Side-chain changes in a nanobody against a bacterial amidase

The target is a bacterial N-acetylmuramoyl-L-alanine amidase.

Target sequence: MNPKHTRHIKRIIIHCSASDFGDVKTIREWHKMRGFSDIGYHYVILNGFRKDGQYNASDDGLIEIGRPWWREGAHTKGHNADSIGICLIGNPKFIGQPEMWFTENQLESLKALVAALRIKFGIPLENIFGHNDFAPKICPGFKVEVVRREFFS

Starting nanobody, numbered sequentially along the chain: QVQLVESGGGLVQAGGSLRLSCAASGSTFGIVSMGWYRQAPGKQRELVAVISRLGITNYADSVEGRSTISSDNAKNTVYLQLSSLKPEDTAVYYCNAPKRIVGTPYEFENYWGQGTQVTVSS

Predicted complex (target, then binder):
Amino acid sequence: MNPKHTRHIKRIIIHCSASDFGDVKTIREWHKMRGFSDIGYHYVILNGFRKDGQYNASDDGLIEIGRPWWREGAHTKGHNADSIGICLIGNPKFIGQPEMWFTENQLESLKALVAALRIKFGIPLENIFGHNDFAPKICPGFKVEVVRREFFS
Amino acid sequence: QVQLVESGGGLVQAGGSLRLSCAASGSTFGIVSMGWYRQAPGKQRELVAVISRLGITNYADSVEGRSTISSDNAKNTVYLQLSSLKPEDTAVYYCNAPKRIVGTPYEFENYWGQGTQVTVSS
């Protein structure tokens, strides 16, 4: 039996990194320093700043793979077992509009990734959430419900 | 460089309606929202309505329920429908469009139209 294909995934949960920069390598190091065994997110969408202040356009909107999808994430307490965690690199200061915090390339990549994951796992539109749907947090800096039909449908 | 051209202002009776238009031209890539502000004599400029590139709208309390902002993204144009107009809606209405500065995740340059006068007679 191949255990890599046993997870039942019902939802997508969108996060931000709460940083101005980063990538999977950076977040993995940060999470390991906090005692995680691995990066808690399944996907990370870059904003072009792998390092603070150093913009590279080819990295803007790049999708990187974090924890494999067949492994339980560590991104949303009580909801890791049946979800995919997607992290947008960005540092929201309040709940507003996604364009305030994330680049046009990040948002296009998010749209494409969510569409692909919805097909792969049979996830209905109403099961796309933000971290702030489950905890009193700013993350991901917008209300997914407000954009769900217009952006993810 | 972005140019914003407003139209649709004028004189209207109390209780009437007006539709304002704002067309953006020039280097419009990176505009993240478009919206309307107004300024009455002796008052500060205030938000009326804004629509984001994704279609998310926000309205000032004073016009909520009496206004609808919409966009035609193919034409880089936004529309503000004002109804049930009151004399206190008399103001100069300005179109605004923040545009992201390339290579900066959080810096924007604001562009403004020249304004269009709306006058509501009692």

Nothing here is measured in a lab: the structures and the effect of every change are computed predictions.

Trial 1 makes the binder change L54→F, and the variant is predicted to bind more loosely than the start. In CDR2, L54 rests against the target's P98, E99 and F151, with a backbone hydrogen bond to E99. The variant has no reliable bound structure, but a rigid ring may fit this spot less well than leucine.

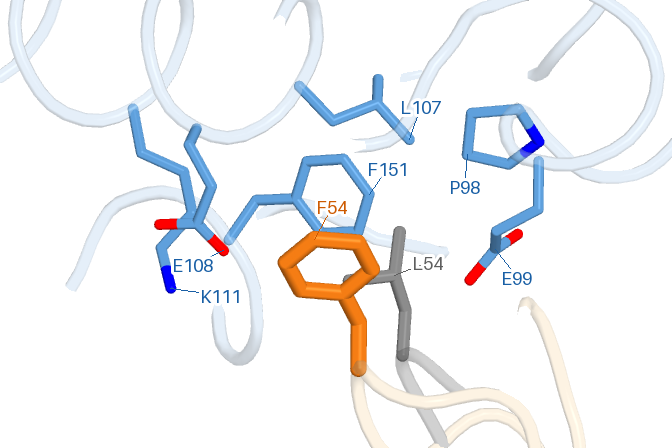
L54→F near target P98, E99 and F151, with the old side chain gray, the new one orange and target residues blue. Only one of the repeated predictions is pictured each time, with dashes for its possible hydrogen bonds; some don't hold up in repeat predictions, and the text doesn't count them.

Trial 2 tests P105→T, and predicted binding is weaker than that of the running best, still the start. P105 in CDR3 lies against target F49. Threonine's placement is uncertain, though it plausibly gives up some nonpolar contact along with proline's restraint on the loop.

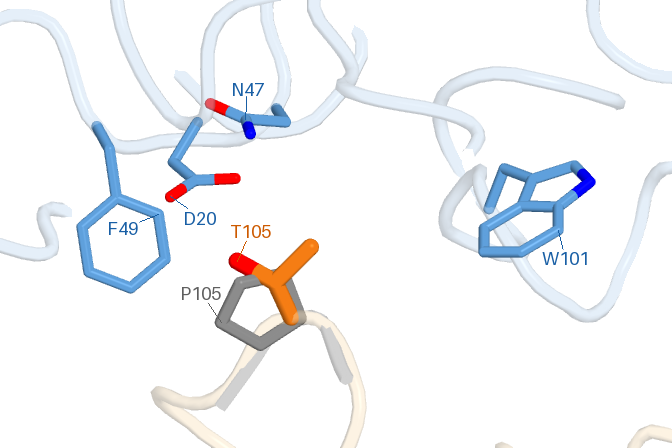
P105→T beside target D20, F49 and W101.

In trial 3, the R53→Y/I56→L/Y106→F variant is expected to bind more weakly. Binder R53 forms a salt bridge with target E104, I56 touches target Q97, V146 and V147, and Y106 hydrogen-bonds to the backbone of target N91. Losing the charge or the hydroxyl could hurt, as could reshaping position 56, and their effects cannot be separated.

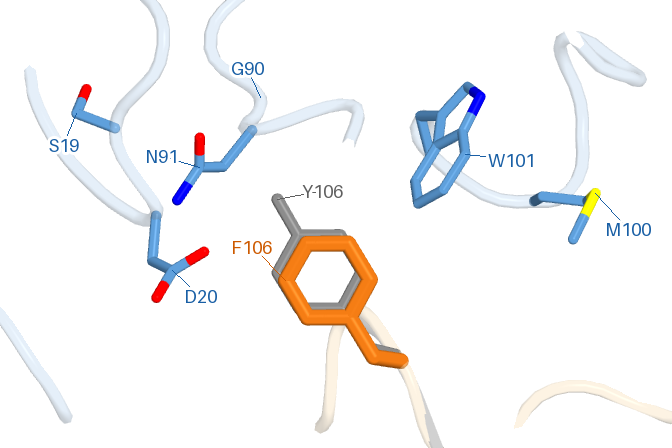
Y106→F among target D20, N91 and W101.

In trial 4, V32→D/I56→L/Y106→Q greatly hinders predicted binding. V32 in CDR1 sits against target E99, so aspartate would bring like charges together. Glutamine also removes the binder ring that lies on target D20 and W101. Both explanations are inferences, since the variant cannot be placed reliably.

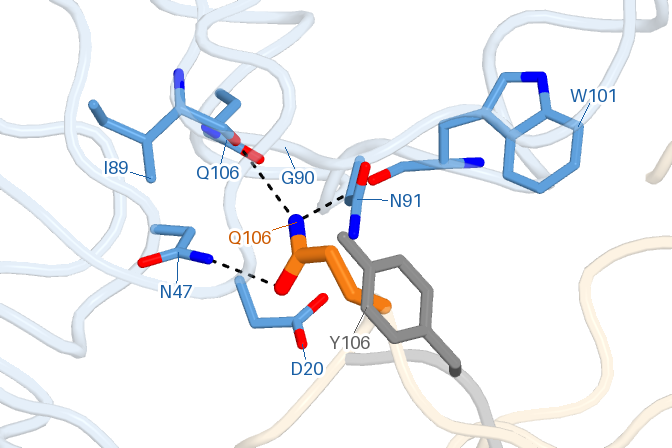
Y106→Q with target D20, N91 and W101.

With trial 5's G55→R/I56→E/R100→I, the binder is modelled as binding far more loosely. G55 has no lasting contact, but glutamate at 56 would put a charge beside two target valines. In CDR3, R100 hydrogen-bonds to the target backbone at E99 and F102 and pairs with E104, polar work that an isoleucine side chain cannot do.

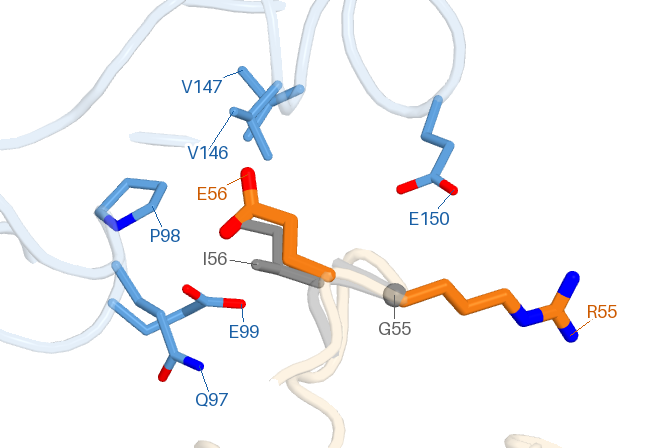
I56→E/G55→R laid onto the earlier pose, near target Q97, V146, V147 and E150.

Trial 6 takes I56→V alone, and computed binding is far weaker than that of the running best. Valine keeps isoleucine's branching but is one carbon shorter. No dependable pose emerges, but the result suggests that the binder needs that reach toward target Q97, V146 and V147.

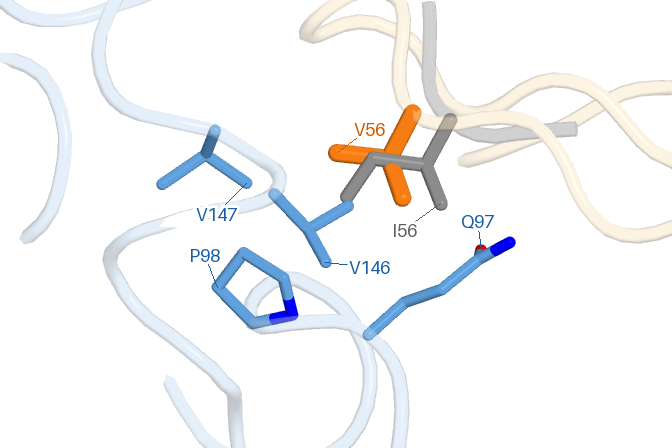
I56→V facing target Q97, P98, V146 and V147.

In trial 7, the F29→Y/G55→L/P105→R variant is predicted to bind more strongly, and it becomes the running best. Neither F29 nor G55 holds a steady contact beforehand. Now Y29 in CDR1 leans on target E104 and hydrogen-bonds to N105, while L55 in CDR2 reaches target E150. R105 keeps proline's contact with target F49, adds one with D20 and forms a salt bridge with D52. Arginine seems suited to this patch, offering a long stem to the ring and a positive tip to the acids. All three changes add contacts, so none gets sole credit.

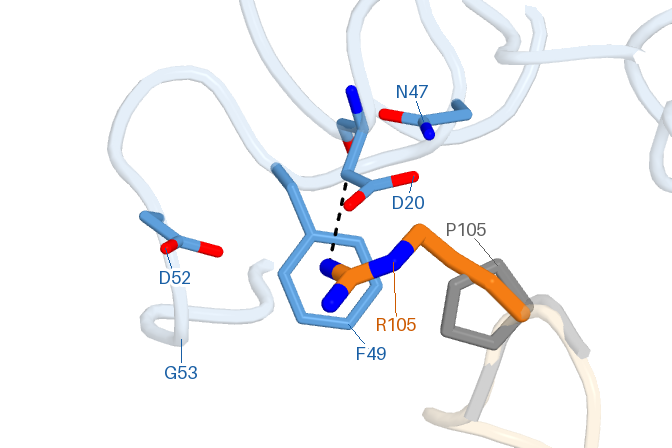
P105→R among target D20, F49 and D52.

In trial 8, V32→L/G103→R/F108→Y is expected to hinder binding badly. Binder V32 already touches target E99, while in CDR3 G103 grazes target F49 and Y55, and F108 grazes target E99 and M100. Every replacement is larger, so crowding is possible, but there is no trustworthy structure to confirm it.

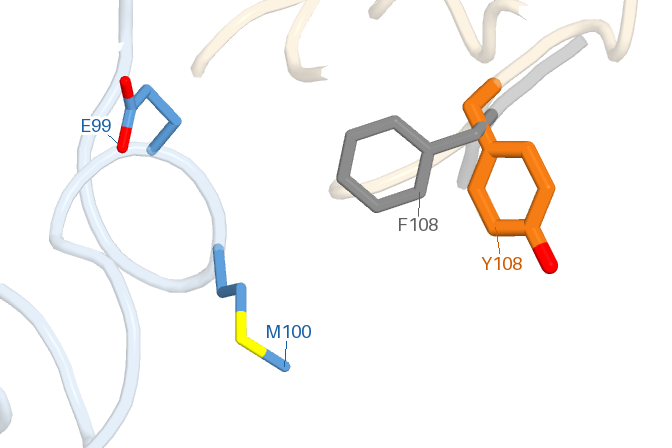
F108→Y laid onto the earlier pose, beside target E99 and M100.

Once trial 9's S33→Y/R53→P/R100→H is in place, predicted binding is much looser. Binder S33 only brushes target Q97, but R53 pairs with target E104 and E108 in the running best, and R100 holds the target backbone at E99 and F102. Removing two arginines from this acidic surface is a likely cost, and proline may also distort CDR2.

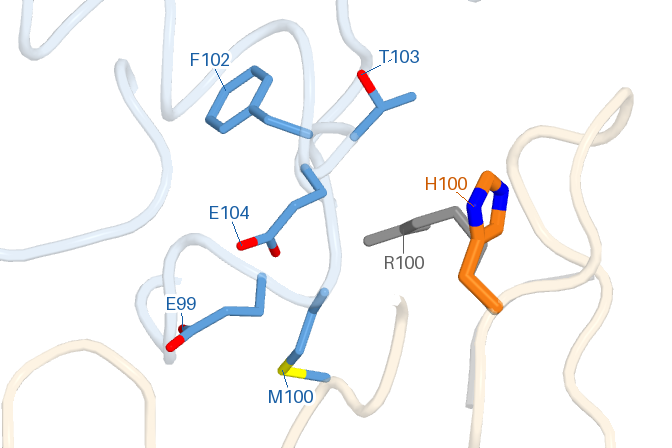
R100→H laid onto the earlier pose, near target E99, F102, T103 and E104.

Trial 10 assesses L54→F/R100→D/R105→L, whose modelled binding falls far below the running best. It repeats the phenylalanine from trial 1 and replaces both CDR3 arginines. Aspartate's side chain cannot donate R100's hydrogen bonds and may be repelled by target E104, while leucine cannot keep the salt bridge to target D52.

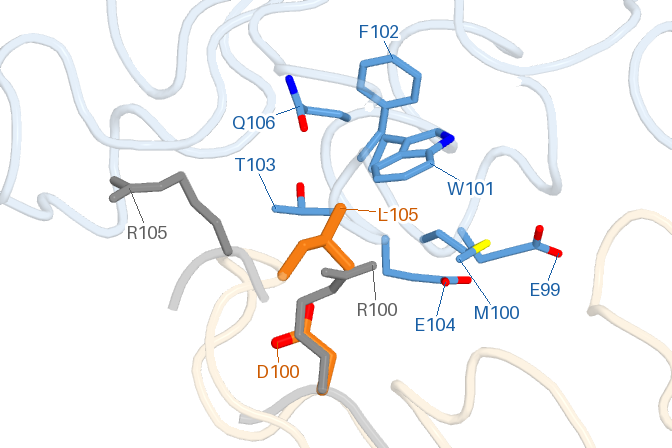
R105→L/R100→D laid onto the earlier pose, with target E99, W101, F102 and E104.

In trial 11, the Y29→A variant is computed to bind far more weakly. Alanine has neither a ring to lay against target E104 nor a hydroxyl to offer target N105. This single change indicates that the side chain matters in the running best, although it does not tell us how much tyrosine adds over the original phenylalanine.

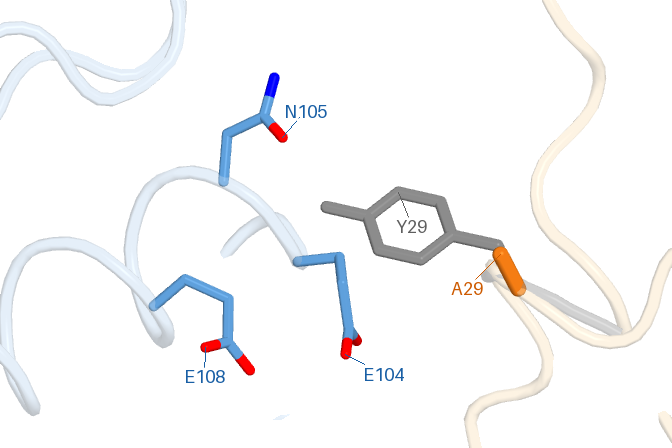
Y29→A laid onto the earlier pose, by target E104, N105 and E108.

In trial 12, Y29→T/S52→T/I56→L sharply reduces predicted binding. Threonine is probably too short to replace Y29, and at position 52 in CDR2 it adds a methyl group where serine meets target Q97. I56→L again appears in a losing combination, but its own effect is not isolated.

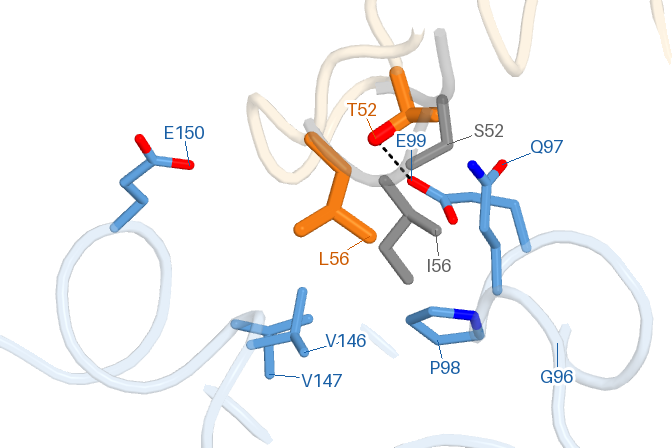
I56→L/S52→T near target Q97, E99, V146 and V147.

With S33→K in trial 13, the binder is predicted to bind much more tightly, and this change joins those from trial 7 in the running best. Where serine in CDR1 hardly reaches target Q97, lysine hydrogen-bonds to it, lies along target E99 and forms a salt bridge with that glutamate. Length and positive charge probably both help.

The surrounding contacts shift too. Binder S52, L54 and Y106 gain contacts with target E99, L107 and D20, respectively. Binder R53 and L54 lose their backbone hydrogen bonds to target E99, and R53 loses its salt bridge to target E108, a trade that appears worthwhile.

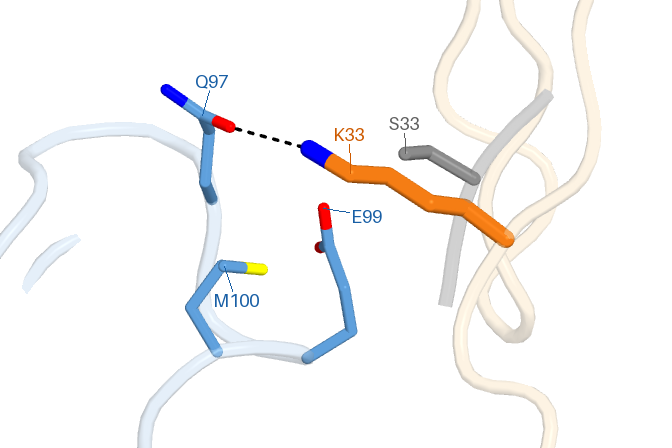
S33→K beside target Q97, E99 and M100.

Trial 14 examines V32→I/I101→P/F108→T, and expected binding is far weaker than that of the running best. Binder I32 still touches target E99, and position 101 has no steady contact either way. F108 now rests on target M100 in the running best, and threonine loses that contact, while K33 stops packing against target E99. New contacts from R100 to the backbone of target M100 and from V102 to target Y55 apparently do not compensate. Proline may also reshape CDR3.

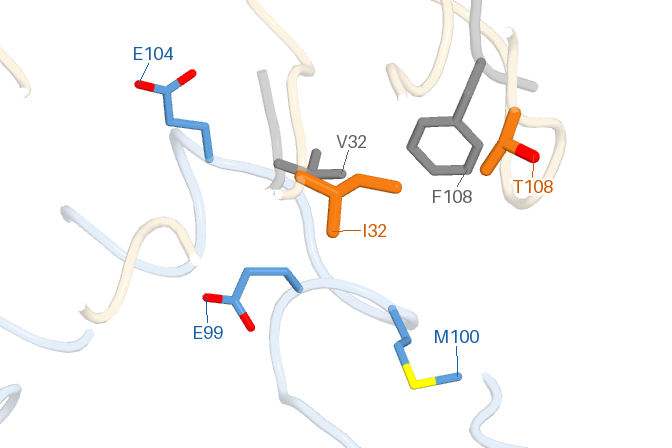
V32→I/F108→T with target E99, M100 and E104.

In trial 15, the V32→I/N58→K/F108→T variant is predicted to bind far more weakly. N58 in CDR2 has no steady contact to lose, and the variant's pose is unresolved. Suspicion falls on the two changes shared with trial 14, which add bulk near target E99 and take the ring off target M100, but neither is tested alone.

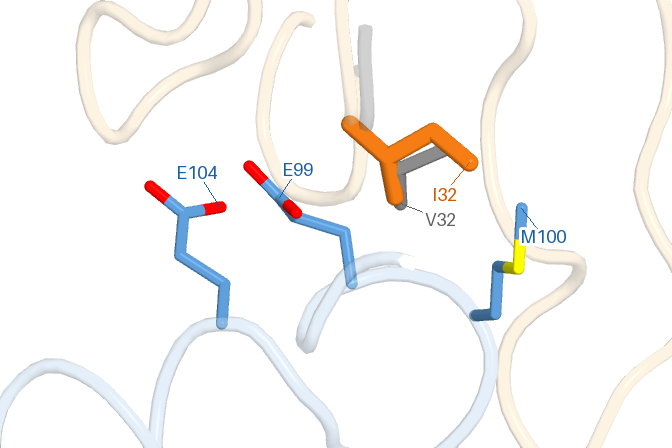
V32→I near target E99, M100 and E104.

The overall best is the trial 13 design, carrying F29→Y/S33→K/G55→L/P105→R. It is predicted to bind far better than the start, with moderate confidence in the modelled interface.

Final sequence: QVQLVESGGGLVQAGGSLRLSCAASGSTYGIVKMGWYRQAPGKQRELVAVISRLLITNYADSVEGRSTISSDNAKNTVYLQLSSLKPEDTAVYYCNAPKRIVGTRYEFENYWGQGTQVTVSS

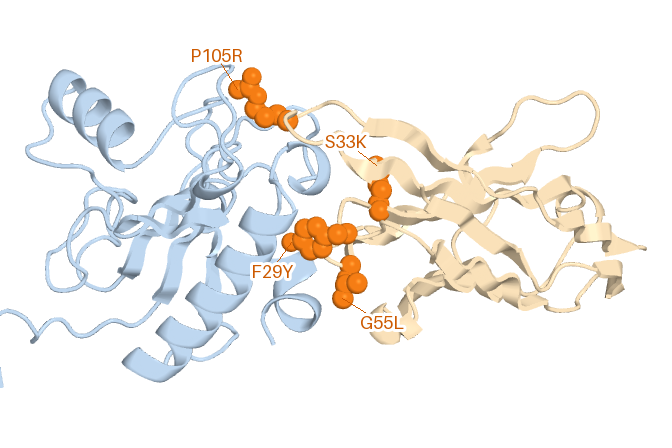
The whole final complex, with the target pale blue, the binder pale orange and side chains that differ from the start as orange spheres.

Against this target, the predictions favor long, positive side chains facing its acids: binder K33 at target Q97 and E99, R100 at target E104 and the nearby backbone, and R105 at target D20 and D52. K33 has the cleanest evidence. They also favor closely fitted aliphatic residues, L54 and I56, on the target patch around P98, V147 and F151, and a tyrosine at binder position 29 beside target E104 and N105. Combined changes give less direct support for keeping binder V32, R53, L55, Y106 and F108.

The changes to avoid, by these predictions, are shortening binder positions 29 or 56, or putting phenylalanine at 54 or threonine at 105. Combinations that add acids, remove interface arginines or strip aromatic rings from CDR3 also fare poorly.